# Editing an antibody Fv against a ParB family partition protein

The target was a ParB/RepB/Spo0J family partition protein from Lachnospiraceae.

Target sequence: MINENLMCPSAHNEPGTGSVLVKLEELHSFKEHPFKVERNQELFELRRSIEQEGILVPLLVRKNPYGDGYEIIAGHRRKEAALWAGLENAPVMIRELNNEQAIIAMVDSVRP

Starting antibody Fv, numbered sequentially along each chain: VH: EVQLVESGGGLVQPGGSLRLSCAASGYFSSDDDIHWVRQAPGKGLEWIGGIFLESGNTIFSPKFKGRFTISADTSKNTAYLQMNSLRAEDTAVYYCARVDTDSHKDYWGQGTLVTVSS VL: DIQMTQSPSSLSASVGDRVTITCRASSSSSIYYYHWYQQKPGKAPKLLIYSASNLNSGVPSRFSGSRSGTDFTLTISSLQPEDFATYYCQQTYFDWTFGQGTKVEIK

Backbone model:
Amino acid sequence: MINENLMCPSAHNEPGTGSVLVKLEELHSFKEHPFKVERNQELFELRRSIEQEGILVPLLVRKNPYGDGYEIIAGHRRKEAALWAGLENAPVMIRELNNEQAIIAMVDSVRP
Amino acid sequence: EVQLVESGGGLVQPGGSLRLSCAASGYFSSDDDIHWVRQAPGKGLEWIGGIFLESGNTIFSPKFKGRFTISADTSKNTAYLQMNSLRAEDTAVYYCARVDTDSHKDYWGQGTLVTVSS
Amino acid sequence: DIQMTQSPSSLSASVGDRVTITCRASSSSSIYYYHWYQQKPGKAPKLLIYSASNLNSGVPSRFSGSRSGTDFTLTISSLQPEDFATYYCQQTYFDWTFGQGTKVEIK
């Protein structure tokens, strides 16, 4: 449903400017502070929501500093639920963040 | 073959409660997942939910969330299904099953019958 | 939600027949496992095939399973009297989904 033809044209690959579709296999867990996705009812219900409506809130990612693809800053649960739902792609927002900025953004994204 | 034995079934009135037990003949591993499945007379298999022993977390089919709860006591190698607000349509044989994390095979008990009628 | 649709819902067959039962997943992912069960009246389901194609210990070699995309097939190469039963497919990960069953009857 969502594809590159629907991307915002204003500032490709800049923070806060629009989402692009990325293959789930290109999304890597945040290496500096690995986030453990817990198997629970909330994850199961997120999977069901994604089956029906897709991913409504794009994942926050940065270019992978350790290799190809992208590193997830926020949305590890959405990636896991999307894999569970059988999706091949996810919408992401790409931000240019150094390691310190990425850690702060990741910590803020998992706070209650 | 006996790896799991369900018990606690019986006759109960609508609106009542029952607690089913699933006792292992061996030792539960901390990695085991335990699931409950039911089968109404003449009907197919229906997944209720499960418990992940590593974390103690549970998941439920949407149909059963809120009325049923699952727990485990690893010191007794037993899992439980607490059923509340029972209805006639809950009449079924209830099975428990253990998932072996290495083989991904499921191992089933023989079931226990629950009959809900006035 | 994920659906597992079995076909046929029932069939009649003679001893010695080749029997094929199919199951279609409404959605699939590489993280899922797919199993086949046999169930006789009054008994718990018995695992026949795990992970789509692996024969469970003690199951006769006349049973086999295969996968093509979202289509899963259980084959009994030469039906025996003890094979008259109901068969279920299952898709599993953290949650479980069963097909509605296929009853295999004599004649």

All structures and outcomes here were predicted by computation, and none was checked by experiment.

## Light CDR3, heavy CDR2 and light CDR1

According to the prediction, light F94G made the binder far worse at holding the target. In the starting design, this CDR3 phenylalanine lay against target R39 and W84. Glycine left no side chain to cover either, and the mutant could not be placed reliably on the target, suggesting that the ring supplied important packing.

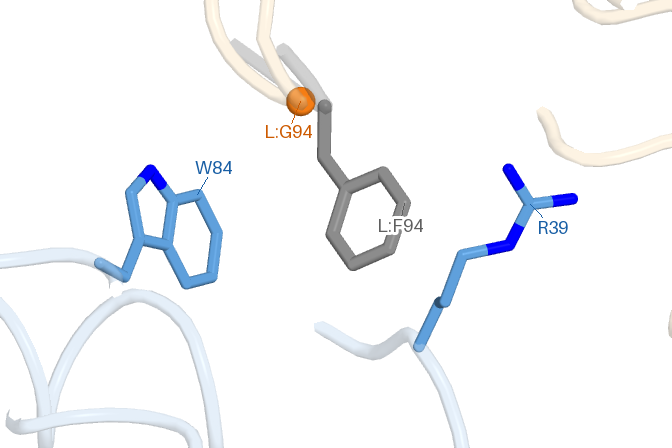
Light F94G laid onto the earlier pose near target R39 and W84, with the old side chain in gray, the new residue in orange and target residues in blue. Dashes in these pictures mark polar contacts in a single prediction; only those that persist from model to model count as bonds in the text.

For predicted binding, heavy S55L was highly detrimental. The CDR2 serine only grazed target E38 and R39, and the leucine mutant had no dependable binding position. A larger, nonpolar side chain may have been a poor fit beside these charged residues.

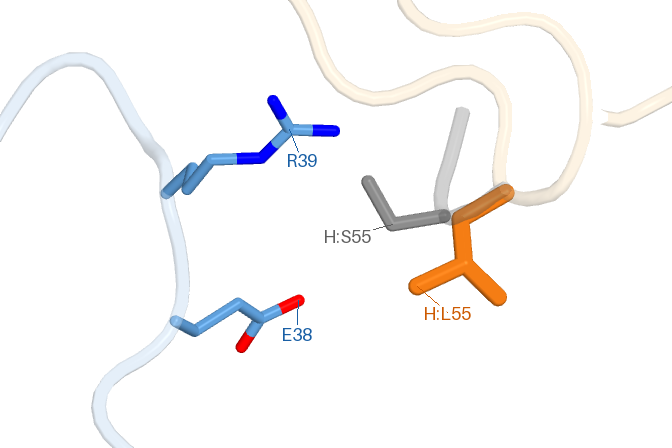
Heavy S55L laid onto the earlier pose, beside target E38 and R39.

Next came light S29A, and predicted affinity worsened. The CDR1 serine had made a hydrogen bond to the backbone of target L83, whereas the mutant's placement was uncertain. Alanine is serine without its hydroxyl, so that bond probably helped in this pose.

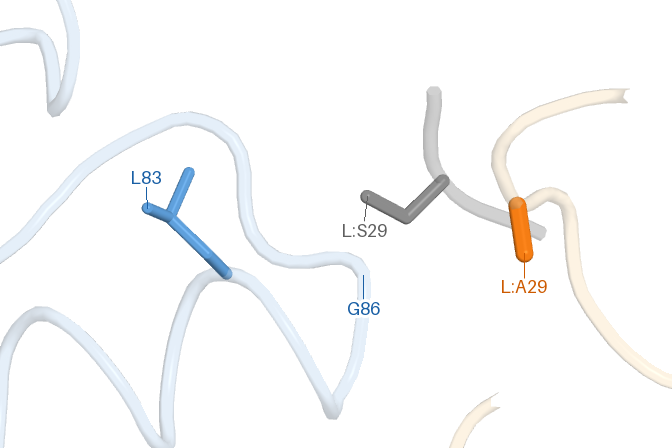
Light S29A laid onto the earlier pose, beside target L83 and G86.

In the light S29R mutant, the modelled hold on the target was weaker. Serine's bond to the target L83 backbone gave way to no well-defined arrangement. Arginine can also donate hydrogen bonds, but it may have been too long to make this one.

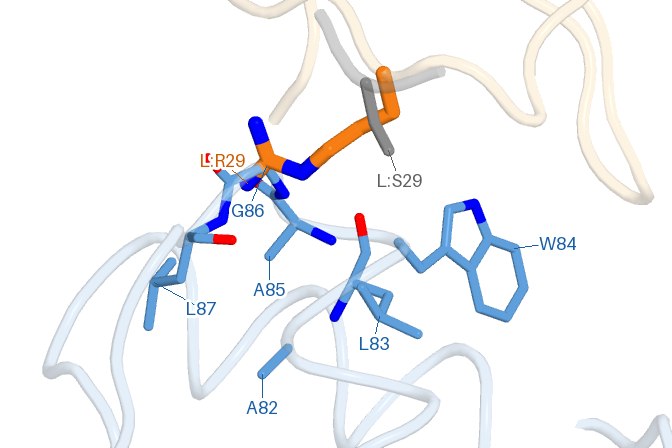
Light S29R laid onto the earlier pose, with target A82 through L87.

The prediction made heavy F52E a far poorer binder. The CDR2 phenylalanine had rested against target R39, and the mutant found no convincing pose. Although glutamate could in principle pair with arginine, this site seemed to prefer a ring, which offers a broad face to arginine's flat, charged end. The starting design remained the running best.

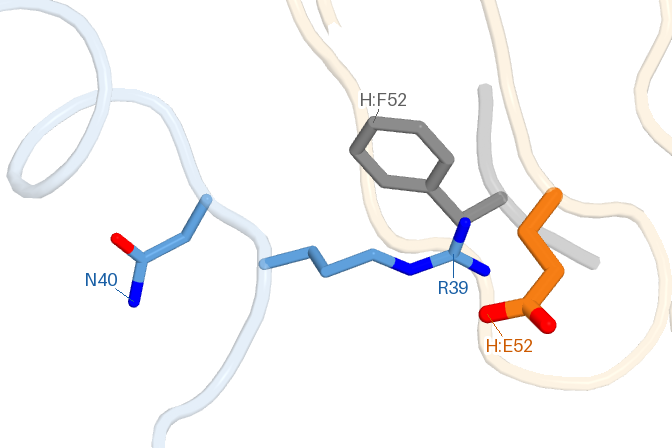
Heavy F52E laid onto the earlier pose, beside target R39 and N40.

For computed binding, light Y32V was beneficial. The CDR1 tyrosine had packed against target W84 and hydrogen-bonded to both its side chain and its backbone. Valine only brushed that residue, and light D95 also lost its hydrogen bond to target W84. These lost contacts did not explain the gain. The mutant became the running best.

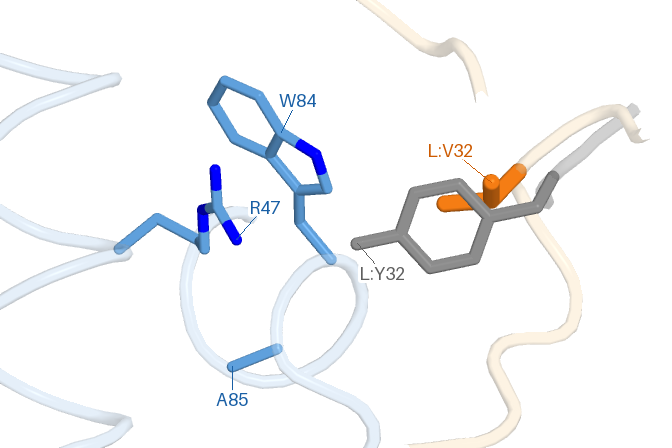
Light Y32V with target R47, W84 and A85.

Light S29L was then added, and predicted affinity fell sharply. Serine still bonded to the backbone of target L83 in the running best. Leucine's side chain could not, and the mutant's position was unresolved. As with alanine and arginine, the likely lesson was that this pose favored a small hydrogen-bonding residue here.

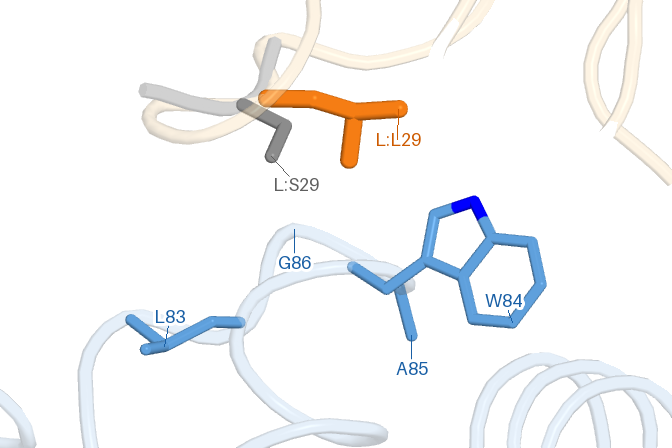
Light S29L with target L83, W84, A85 and G86.

## Light CDR3 and its neighbors around target R47 and W84

In the light W96G mutant, the binder's predicted hold was stronger. The CDR3 tryptophan had made no lasting contact with the target, and glycine only just reached target R47, but the binder shifted. Heavy F52 and heavy I59 gained packing against target W84, as did light I2 against target E51. In exchange, heavy D33 lost its salt bridge to target R39, heavy P62 left target F44, and the light D1 backbone lost its hydrogen bond to target E51.

Removing the bulky ring may have let the heavy chain settle against target W84. The running best now carried light Y32V/W96G.

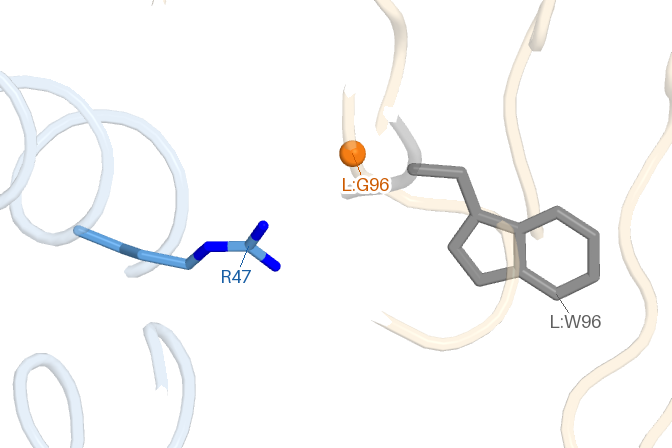
Light W96G near target R47, with the old binder laid onto the new pose.

According to the prediction, light Y93R left the binder about as good at holding the target. This CDR3 tyrosine had bonded to target E80 in the starting design, but it had no persistent partner in the running best. Arginine found none either, which fitted the neutral result, and the edit was not kept.

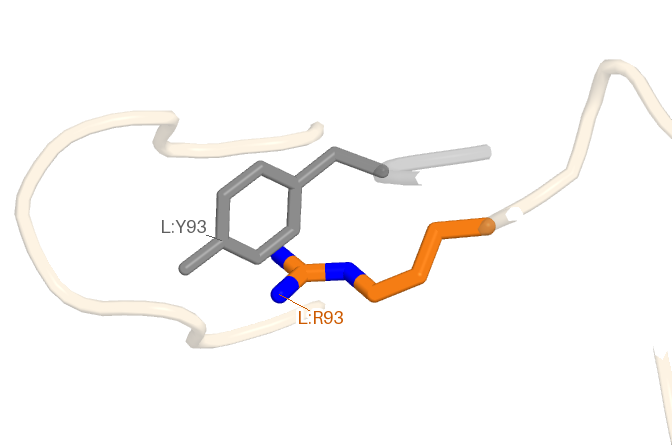
Light Y93R, with no target residue close enough to be drawn.

For modelled binding, heavy I59L/light G96S was strongly detrimental. Heavy I59, in CDR2, had packed against target N40, F44 and W84, while light G96 lightly touched target R47. The double mutant could not be positioned with confidence. Altered branching at heavy 59 or added bulk at light 96 might have disturbed the fit, but the pair did not separate these effects.

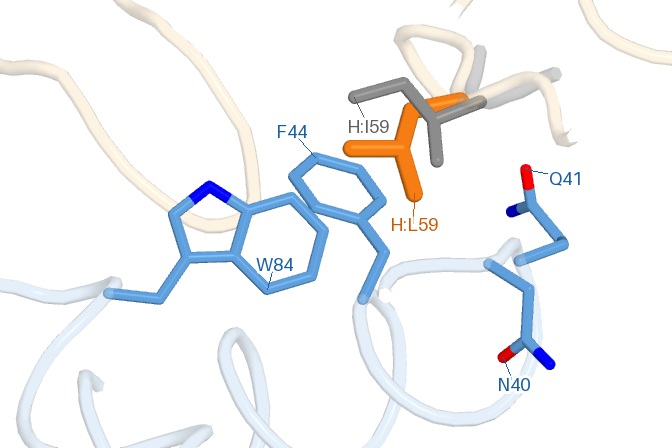
Heavy I59L in the double mutant laid onto the earlier pose, with target N40, Q41, F44 and W84.

The next mutant was light I31A/D95R, and expected affinity worsened greatly. Light I31 had lain against target G86. Light D95 had held target R47 through a salt bridge and a backbone hydrogen bond, and in this pose it again bonded to target W84. No reliable pose emerged for the mutant. Placing arginine opposite arginine plausibly caused repulsion, although trimming light I31 could also have contributed.

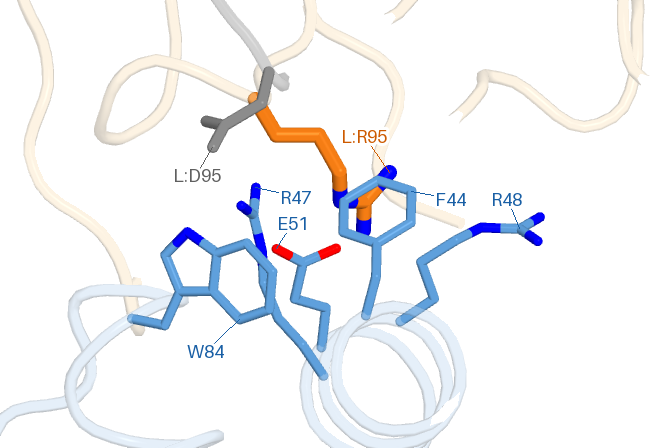
Light D95R in the double mutant laid onto the earlier pose, with target F44, R47, R48, E51 and W84.

In the light S29T/G96R mutant, the computed hold was weaker. Light S29 had by now moved against target L87, whereas threonine bonded to the backbone of target L83. Arginine at light 96 lost glycine's faint contact with target R47 and gained no stable one.

The binder shifted, recovering the earlier contacts of heavy D33, heavy P62 and light D1. Meanwhile heavy F52 and heavy I59 came off target W84, and heavy I59 also left target N40. This resembled a reversal of light W96G, consistent with bulk at light 96 being unfavorable, though neither edit was tested alone.

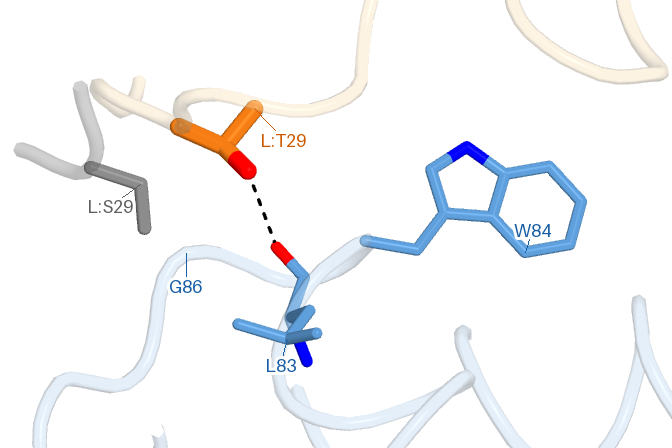
Light S29T near target L83, W84 and G86, with the old binder laid onto the double mutant's pose.

## Light CDR1, light CDR3 and heavy position 59

By the prediction, light Y33F made the binder neither clearly better nor worse at holding the target. Both rings packed against target G86 from CDR1, so the tyrosine hydroxyl appeared dispensable. The running best kept tyrosine.

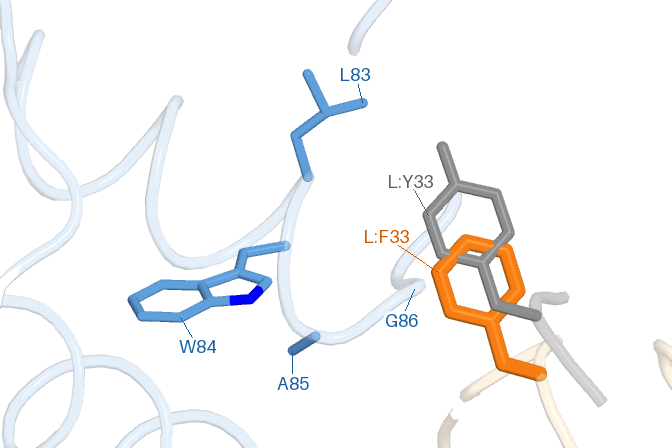
Light Y33F with target L83, W84, A85 and G86.

For predicted binding, heavy I59T was very damaging. Isoleucine had spanned target N40, F44 and W84, and the threonine mutant had no trustworthy placement. Threonine branches at the same carbon but is smaller and polar, which probably suited the two aromatic partners poorly.

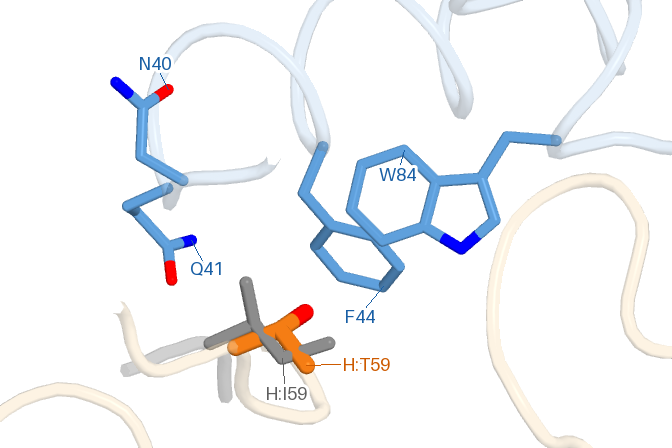
Heavy I59T laid onto the earlier pose, with target N40, Q41, F44 and W84.

Light S30R followed, and predicted affinity was roughly maintained. The serine's backbone had bonded to the backbone of target E88, while arginine merely skimmed target L87 and E88. Nearby, new hydrogen bonds ran from light S28 to the backbone of target Q52, and from light S29 to the backbones of target I50 and E51. The gains may have offset the loss, and the running best stayed at light Y32V/W96G.

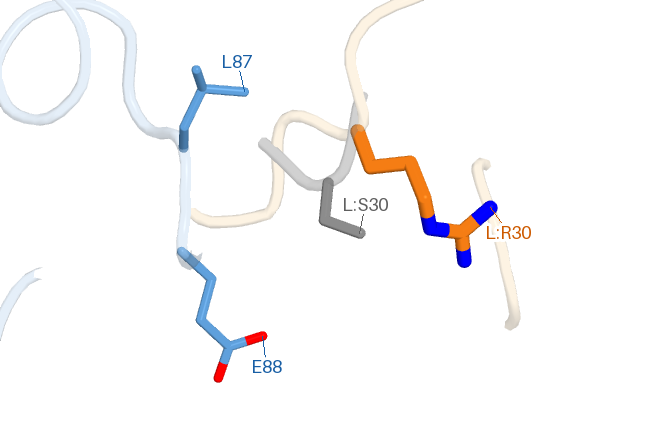
Light S30R with target L87 and E88.

In the light S29L/T92G mutant, the modelled hold on the target was stronger. Where light S29 had touched target L87, leucine packed against target E51 and G54. In CDR3, light T92 had hydrogen-bonded to target R47, and glycine kept no consistent contact. Light Y33 gained packing against target A85, while light D95 lost its bond to target W84.

Light S29L had been strongly unfavorable earlier, so its surroundings apparently mattered. The shift that followed light W96G, the room left by light T92G, or both may have given leucine a place to sit. Neither new edit could be credited alone, and both entered the running best.

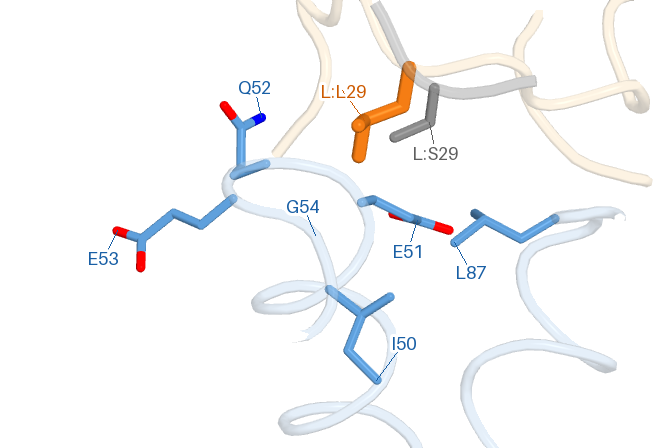
Light S29L in the double mutant, with target I50 through G54 and L87.

According to the prediction, heavy I59L alone made the binder worse at holding the target. Leucine reached the same target residues as isoleucine: N40, F44 and W84. Light Y33 gained packing against target W84, but heavy N57 lost its hydrogen bond to the backbone of target R39. The different branching may have nudged heavy CDR2 out of line, and the edit was dropped.

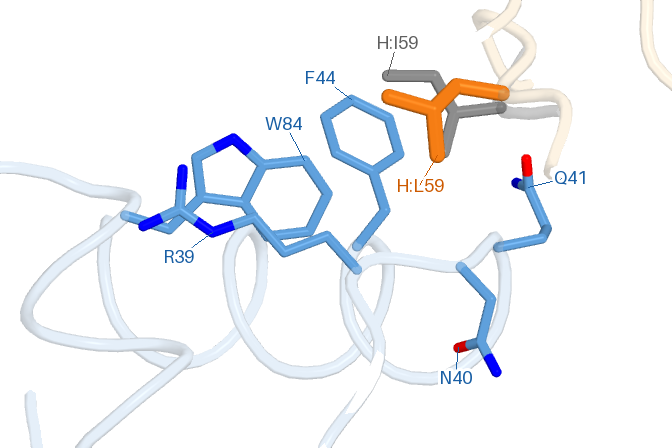
Heavy I59L with target R39, N40, Q41, F44 and W84.

## The interface as a whole

The best design carried light S29L/Y32V/T92G/W96G and an unchanged heavy chain. It was predicted to bind far better than the starting design, with a confidently modelled interface.

Best design: VH: EVQLVESGGGLVQPGGSLRLSCAASGYFSSDDDIHWVRQAPGKGLEWIGGIFLESGNTIFSPKFKGRFTISADTSKNTAYLQMNSLRAEDTAVYYCARVDTDSHKDYWGQGTLVTVSS VL: DIQMTQSPSSLSASVGDRVTITCRASSSLSIVYYHWYQQKPGKAPKLLIYSASNLNSGVPSRFSGSRSGTDFTLTISSLQPEDFATYYCQQGYFDGTFGQGTKVEIK

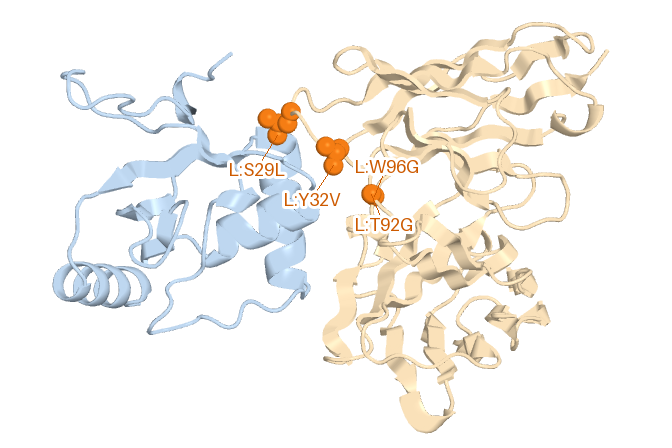
The whole final complex, with the target in pale blue, the binder in pale orange and the side chains that differ from the start as orange spheres.

The predictions favored aromatic and nonpolar side chains against target R39, F44 and W84. That meant phenylalanine at heavy 52 and isoleucine at heavy 59, where even leucine fell short. Phenylalanine at light 94 mattered in the starting pose, although it was not among the final contacts.

Around this patch, the favored design matched charges: light D95 with target R47, light D1 with target R48, and heavy K65 with target E45. Heavy N57 added hydrogen bonds to target E38 and R39. Of these binder residues, only light D95 was edited, and never alone. In light CDR1, L29, I31, V32 and Y33 together covered target E51, G54 and A85 through E88, with leucine favored only alongside glycines at light 92 and 96.

The changes to avoid, by these predictions, were stripping the ring from heavy 52 or light 94, putting leucine at heavy 55, and reshaping heavy 59 or making it polar. Bulk at light 96 was also disfavored, as, less certainly, was a positive charge at light 95 facing target R47.